The starting design was an 81-residue helical minibinder, modelled against a DUF1801 domain-containing protein from Bacteroidota.

Target sequence: MRPAPITVLEYLDRLPEERQQPMAWIRQLIRKHWPRIKEDMANGFPTYHMGGQALFAVSNQKNHITFYVLPPGLLSVFNQDLRTRNRGKSCVRFRKLHDEDLELIDRMVLYVGTIFALEPQGARKVERV

Starting binder: DELKKLIRLIEKVSKIVGSDGNSPASKILKKFKSDIESGKKITEETVRSYLRELAKNGVPVEAVRKLLDHASNVFDLRKAQ

In silico complex, binder last:
């Protein structure tokens, strides 16, 4: 039994060949918008954090790639775009990534990241009540 | 130079949000520009507060992001990390 991947790059290297490029495209979109975003394997798949909050994650699953918008309620901003898609409350599933799918993910990454970049996190700890 | 670029971006966004200058977003942009031009101390939180108010008042997120990027790169008030 192989040990679990420690880094995102190890995770990507172990993907089936047909999944390596699509998963790399999503990673590139995230890092293009947010070059300093923290990237780790906190949930067992690539996870992206801003100010200590997990914002995005991307998972390879048997039949699809799952893209997560982790903060509660923020994916609902895109409900109209997601009307016909395979989705959960905080994720969208893709069997293949066409250009329009990448454009949708691009808009999600920009929107969610911008909202969190504007939060007053660097000045003080904000208590969650 | 980077300060001039930020002022020019504020003016460009002002044109996008309304030519009459009376919308809430236009008033926020005028105050932000005025603070910058006056030499007032501008903290990181003050910049973020202006940008949050712009987003709340209908400024497209693309424009808000550009303002954030310029402010993060240039001000002795903030060093982006």
């Amino acid at each position: 039994m192989r040990p679990a991947p420690i880094t995102v790059l190890e995770y990507l290297d172990r993907l089936p060949e047909e999944r390596q490029q699509p998963m790399a495209w999503i990673r590139q979109l995230i890092r293009k918008h947010w070059p300093r975003i923290k990237e780790d394997m906190a949930n067992g798949f690539p996870t992206y954090h801003m100010g200590g909050q997990a914002l995005f994650a991307v998972s390879n699953q048997k039949n699809h790639i799952t893209f997560y918008v982790l903060p509660p309620g923020l994916l609902s901003v895109f409900n109209q775009d997601l009307r016909t898609r395979n989705r959960g409350k905080s994720c969208v599933r893709f069997r293949k990534l066409h250009d329009e799918d990448l454009e949708l993910i691009d808009r999600m990454v920009l929107y969610v990241g911008t909202i969190f970049a504007l939060e007053p996190q660097g000045a003080r700890k904000v208590e969650r009540v | 130079d980077e300060l001039k670029k930020l002022i020019r971006l504020i003016e460009k966004v002002s044109k996008i949000v309304g030519s009459d200058g009376n919308s809430p977003a236009s008033k926020i942009l005028k105050k932000f520009k005025s603070d910058i031009e006056s030499g007032k101390k501008i903290t990181e939180e003050t910049v973020r507060s202006y940008l949050r108010e712009l987003a709340k008042n209908g400024v497209p997120v693309e424009a808000v992001r550009k303002l954030l990027d310029h402010a993060s790169n240039v001000f002795d008030l903030r060093k982006a990390q």

Two binder helices formed the interface. On helix 3, E45, R48, L51 and R52 gathered around the target's A117, L118 and P120. On helix 4, V61, E62, R65 and L68 covered a stretch including the target's H33, W34, L110, T114 and L118. Every structure and every shift in binding described here was computed, not measured.

The first mutant combined R48W, R52I and Q81T. The arginines had hydrogen-bonded to the target backbone at A117 and L118, while Q81, at the binder's tail, grazed target R36. The predicted outcome was a decline in binding. No reliable pose emerged, though losing the arginines' hydrogen bonds may have contributed.

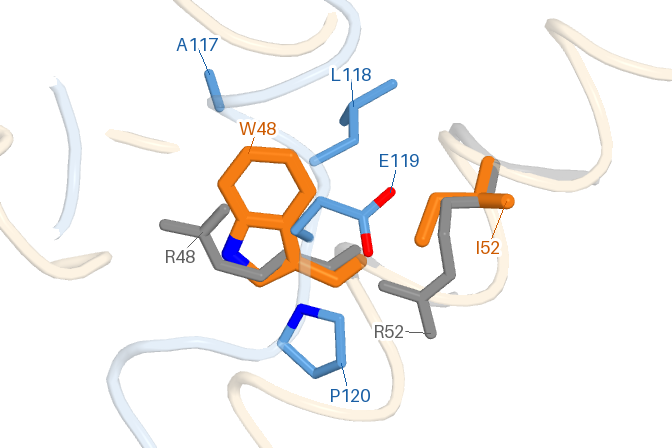
R48W and R52I overlaid on the parent's pose, with old side chains in gray, new ones in orange and target residues A117 to P120 in blue. These views use one predicted model apiece and draw its polar contacts as dashes; only those that persist from model to model count as bonds in the text.

L51Y put a tyrosine on helix 3, where leucine had rested against target L118. It weakened predicted binding. The pose was uncertain, but the larger ring may have fitted this spot poorly.

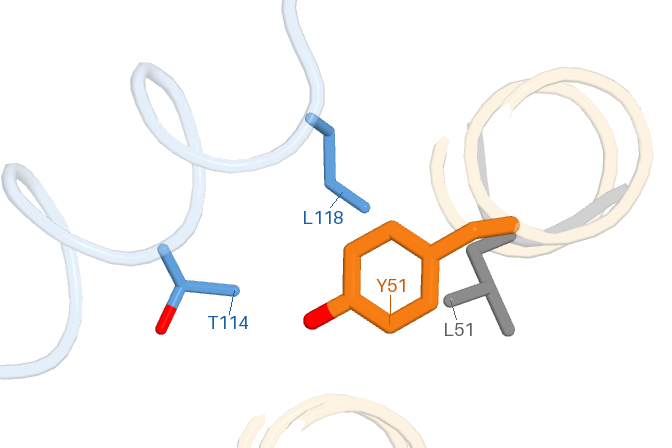
L51Y overlaid on the parent's pose, near target T114 and L118.

Q81H replaced the terminal glutamine that brushed target R36. In this mutant, modelled recognition of the target was about the same, and the parent was kept. The histidine's contacts could not be reliably assigned.

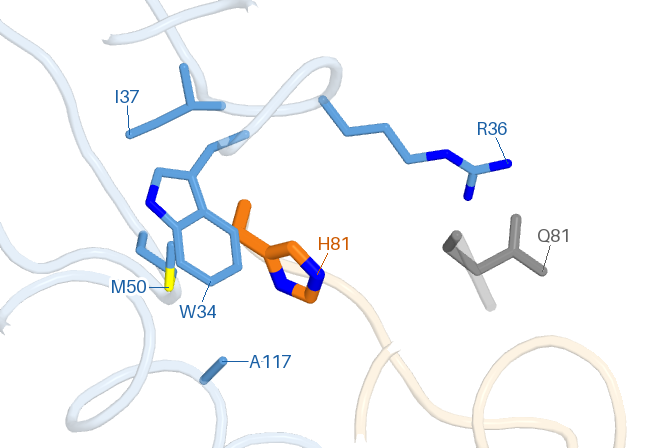
Q81H overlaid on the parent's pose, near target W34, R36 and M50.

V61L lengthened a helix 4 side chain nestled among target L110, Y111 and T114. It was predicted to be detrimental. Without a dependable pose, crowding by the extra carbon was only a plausible guess.

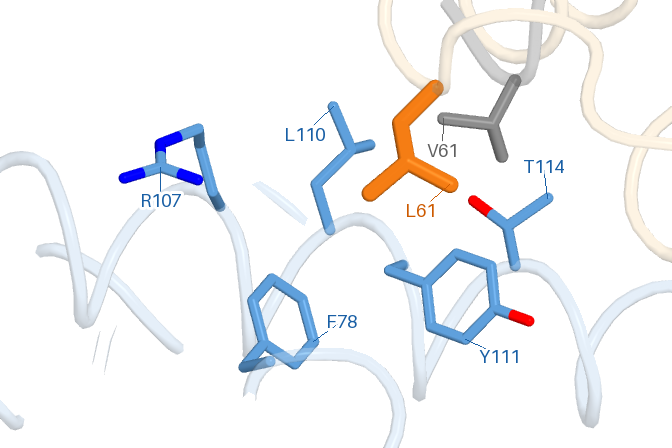
V61L beside target L110, Y111 and T114.

E62K, R65K and A80Y came together. E62 had leaned on target L110, R65 had met target W34 and L110 and bonded to the H33 backbone, and A80 had no steady partner. Predicted binding strength was far higher, and this mutant became the parent.

The pose shifted. In the tail, Y80 lay against target W34, M50 and A117 and formed hydrogen bonds with the backbone of target R36 and G51. K65 kept the arginine's contacts, K62 only skimmed L110, and the binder's L68 and Q81 reached W34, although its R78 came near the like-charged R36. An aromatic anchor in the tail was an appealing explanation, but none of the changes was tested alone.

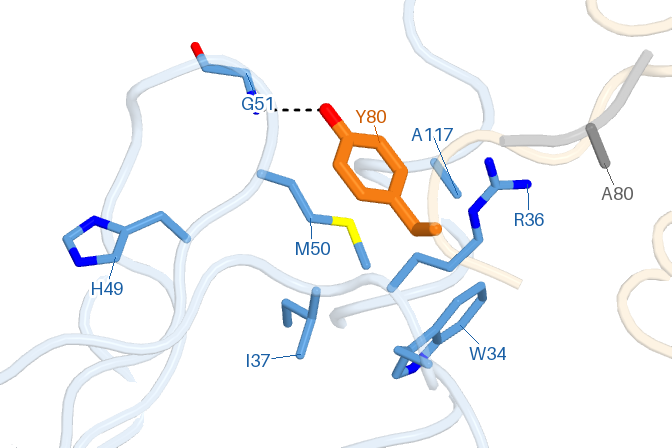
A80Y near target W34, R36, M50 and G51, with the old binder overlaid on the new pose.

A55L enlarged a helix 3 alanine that had no lasting target contact. With leucine present, the binder's modelled hold tightened, and the change was carried forward. L55 lightly touched target T114 and I115, perhaps adding enough nonpolar contact to offset the loss of Y80's backbone bond to target R36.

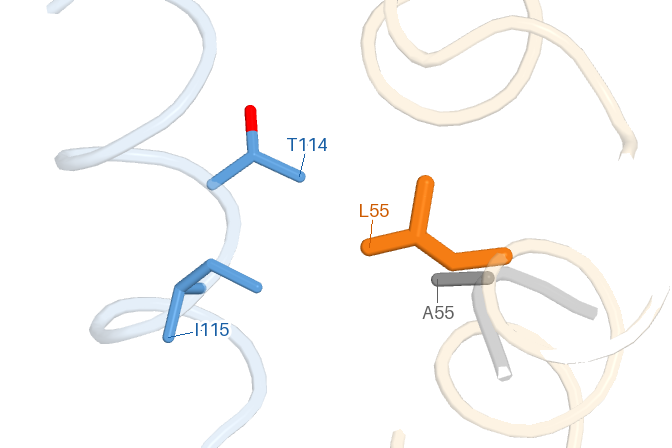
A55L beside target T114 and I115.

Next came E45Q, R52E and R78E. E45 had rested on target P120, R52 had engaged both L118 and P120, and R78 had grazed target R36. The computed outcome was a steep decline. Q45 and E78 had no steady partners, E52 scarcely reached L118, and the binder's R48 slipped off L118 too, suggesting that helix 3 had lost much of its grip.

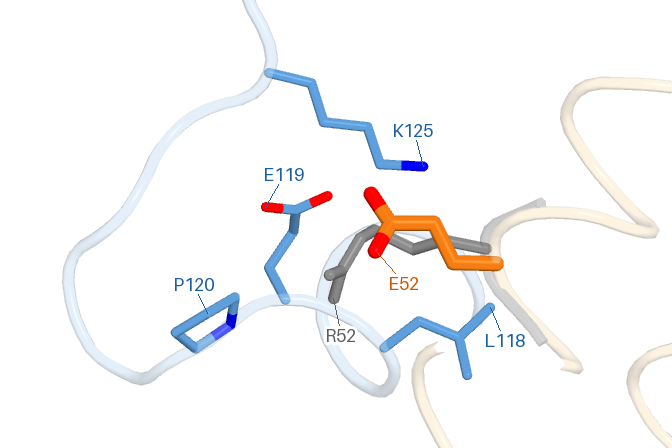
R52E beside target L118, E119 and P120.

V64A, L68I and R78K altered helix 4 and the tail. V64 had brushed target T114 and L118, L68 had bridged target W34 and L118, and R78 had skimmed target R36. The trio greatly weakened predicted binding and gave no trustworthy pose. Shrinking one nonpolar side chain and reshaping another may have disturbed the helix's packing.

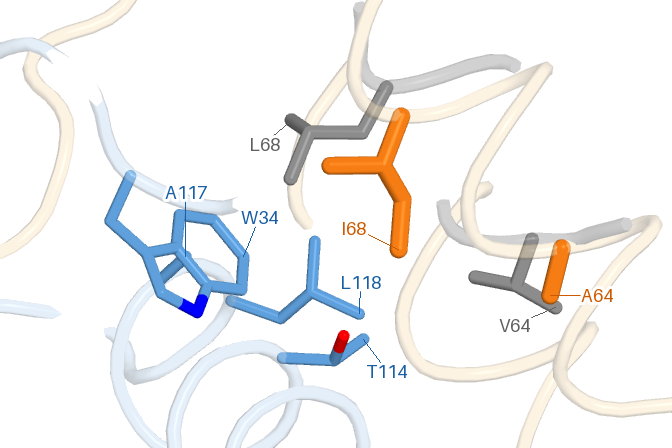
L68I and V64A overlaid on the parent's pose, near target W34, T114 and L118.

Another mutant carried K12E, E44D and R48K. Of the old residues, only R48 had steadily touched the target, at A117 and L118. Predicted recognition was essentially intact, and the parent stayed. K48 lost the hydrogen bond to A117 but still lay against L118, so that bond appeared dispensable in this setting.

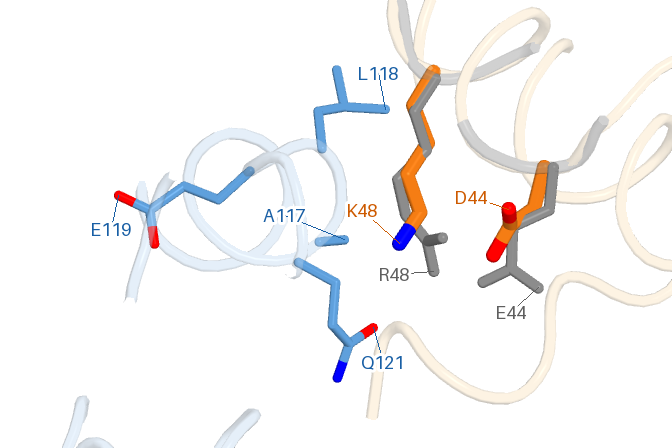
R48K and E44D with target A117, L118 and Q121.

L55R, K79R and Y80K were tried together. In this parent, L55 only skimmed target T114 and I115, K79 had no regular partner, and Y80 sat loosely by target M50, A117 and Q121. The set was predicted to harm binding. R55 settled against I115, while R79 just reached M50 and K80 just reached Q121. Replacing leucine and tyrosine with charged residues may have cost more than these contacts returned.

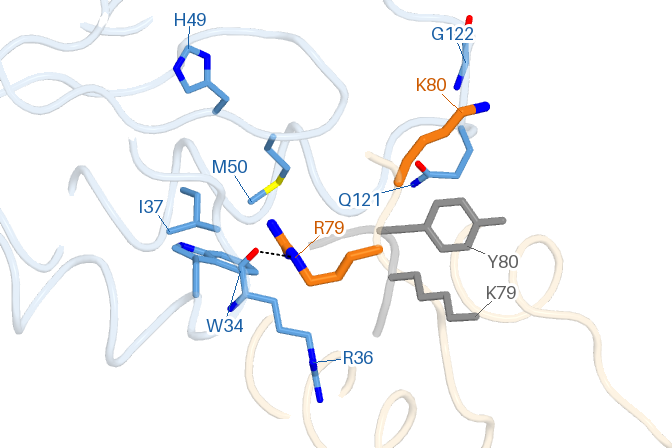
K79R and Y80K near target W34, M50 and Q121.

R52L, on its own, replaced the arginine that lay across target L118 and P120 and bonded to the L118 backbone. Computed binding strength was far below the parent's. Leucine still touched L118, but the hydrogen bond was gone, and neither it nor the binder's E45 rested on P120. Arginine's reach and polar tip probably both mattered.

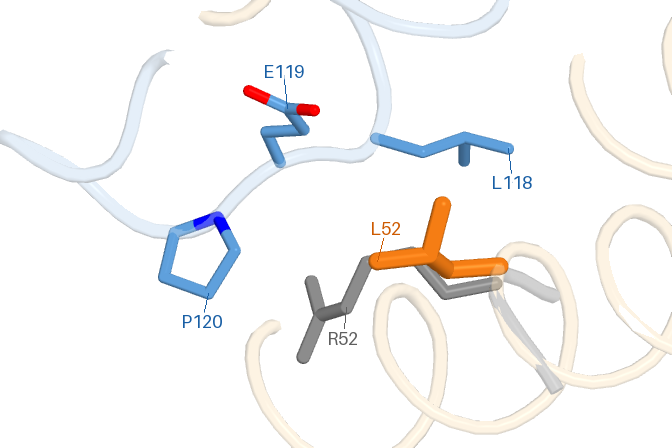
R52L beside target L118, E119 and P120.

R52Y, L55Q and K65Y replaced the residues bonded to the target backbone at L118 and H33, along with the leucine near target I115. With these present, the predicted hold loosened sharply. The pose was unresolved, so the blame could not be divided, though losing R52 had already been costly alone.

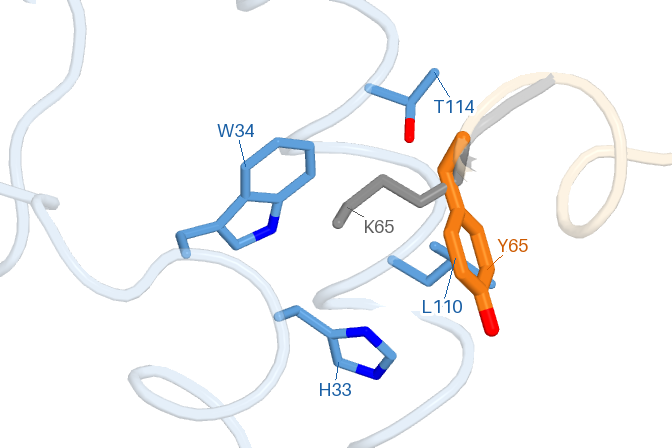
K65Y overlaid on the parent's pose, near target H33, W34 and L110.

V61H, K79Q and Q81Y followed. V61 had sat among target L110, Y111 and T114, K79 had no stable contact, and Q81 had brushed the area around target R36 and M50. The modelled result was a large decline. Y81 gained contact with target W34 and A117 and a backbone bond to R36, Q79 stayed unengaged, and H61 lost L110. A polar ring in valine's largely nonpolar niche may have outweighed the tail's new contacts.

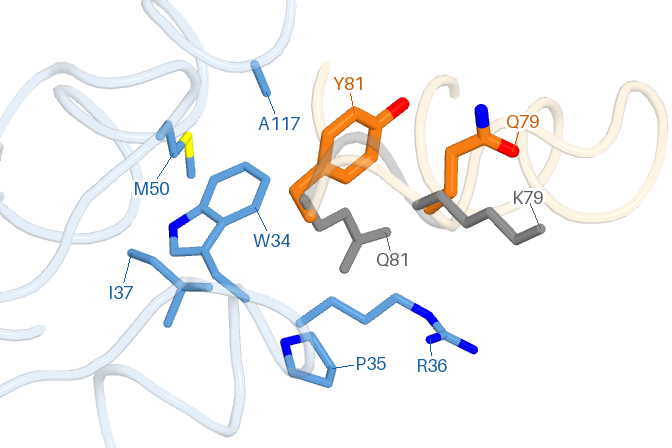
Q81Y and K79Q near target W34, R36 and A117.

L51A trimmed the helix 3 leucine resting on target L118. It weakened predicted binding severely. Alanine hardly reached L118, and the binder's L68 lost target W34. Since tyrosine had also fared worse, the position seemed to need a nonpolar side chain of about leucine's size.

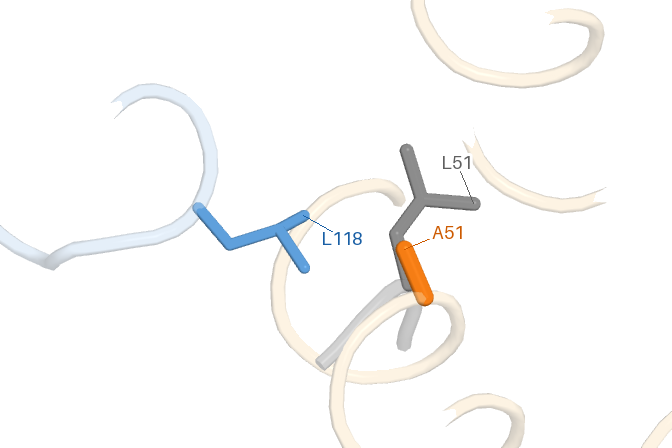
L51A beside target L118.

K79I replaced the tail lysine that had no steady target contact. In this mutant, predicted recognition was far better, and it became the parent. I79 pressed against target W34 and M50, and neighboring Y80 settled onto target W34, R36 and I37, although the binder's L68 left target L118. The branched hydrocarbon likely secured the tail on this nonpolar patch.

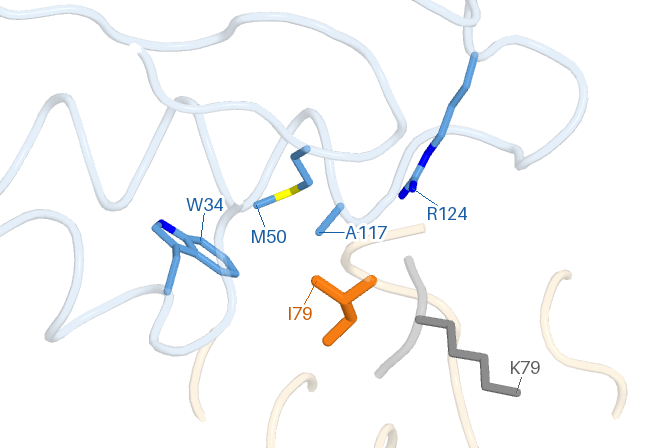
K79I near target W34 and M50, with the old binder overlaid on the new pose.

L55A restored the original alanine where leucine now grazed only target I115. The reversal was predicted to be detrimental. Alanine made no lasting contact, supporting the idea that even leucine's light touch was useful.

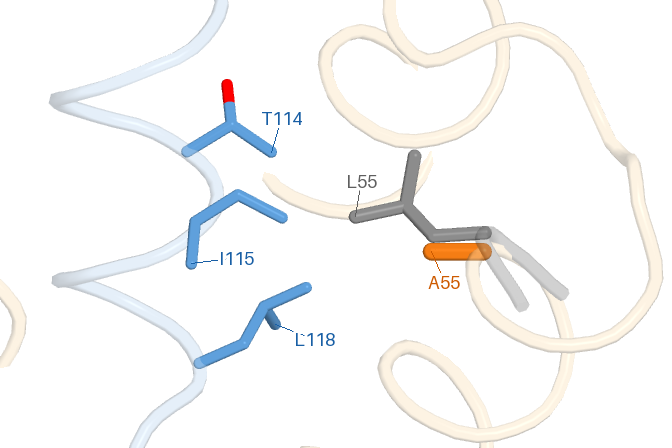
L55A beside target T114, I115 and L118.

Q81L changed the terminal residue, which lay loosely by target G51, Q121 and R124. Modelled binding strength was lower than the parent's. L81 only brushed target R36 and G51. The binder's K65 and I79 gained packing against target H33 and A117 respectively, but R48 lost Q121 and Y80 lost its backbone bond to G51. These mixed shifts offered no clear explanation.

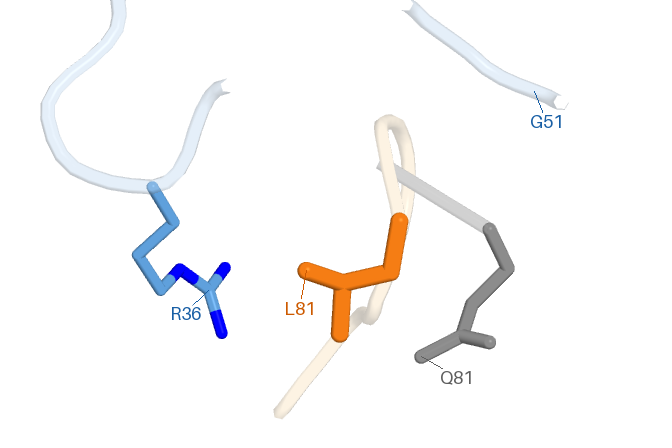
Q81L beside target R36 and G51.

The best design overall was the K79I mutant, which also carried A55L, E62K, R65K and A80Y. It was predicted to bind far better than the start, with a confidently modelled interface.

Final binder: DELKKLIRLIEKVSKIVGSDGNSPASKILKKFKSDIESGKKITEETVRSYLRELLKNGVPVKAVKKLLDHASNVFDLRIYQ

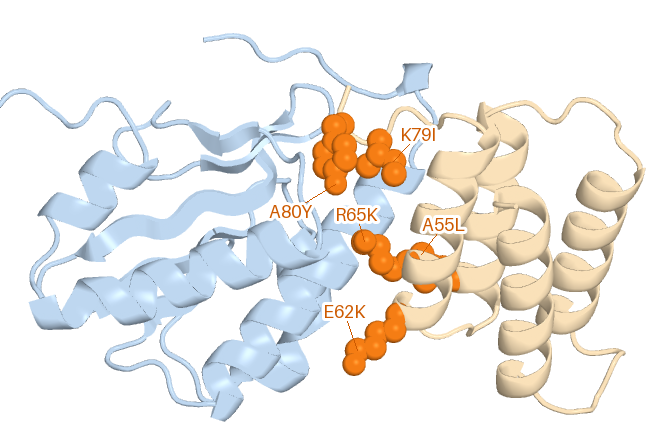
The final complex, with the target in pale blue, the binder in pale orange and side chains that differ from the start as orange spheres.

For this target, the predictions favored two well-fitted helices and an anchored tail. On binder helix 3, that meant leucine at 51 against target L118, arginine at 52 reaching the L118 backbone and P120, and leucine over alanine at 55. On helix 4, it meant a compact valine at 61 among target L110, Y111 and T114. The best design also had lysine at 65 bonding to the target's H33 backbone and leucine at 68 on target W34, though neither position was tested alone.

In the tail, the models favored a nonpolar isoleucine at 79 on target W34 and M50, beside a tyrosine at 80 that arrived with other changes and offered both packing and hydrogen bonds. They argued against removing the binder's R52, making position 51 much larger or smaller, enlarging position 61, or putting leucine at 81.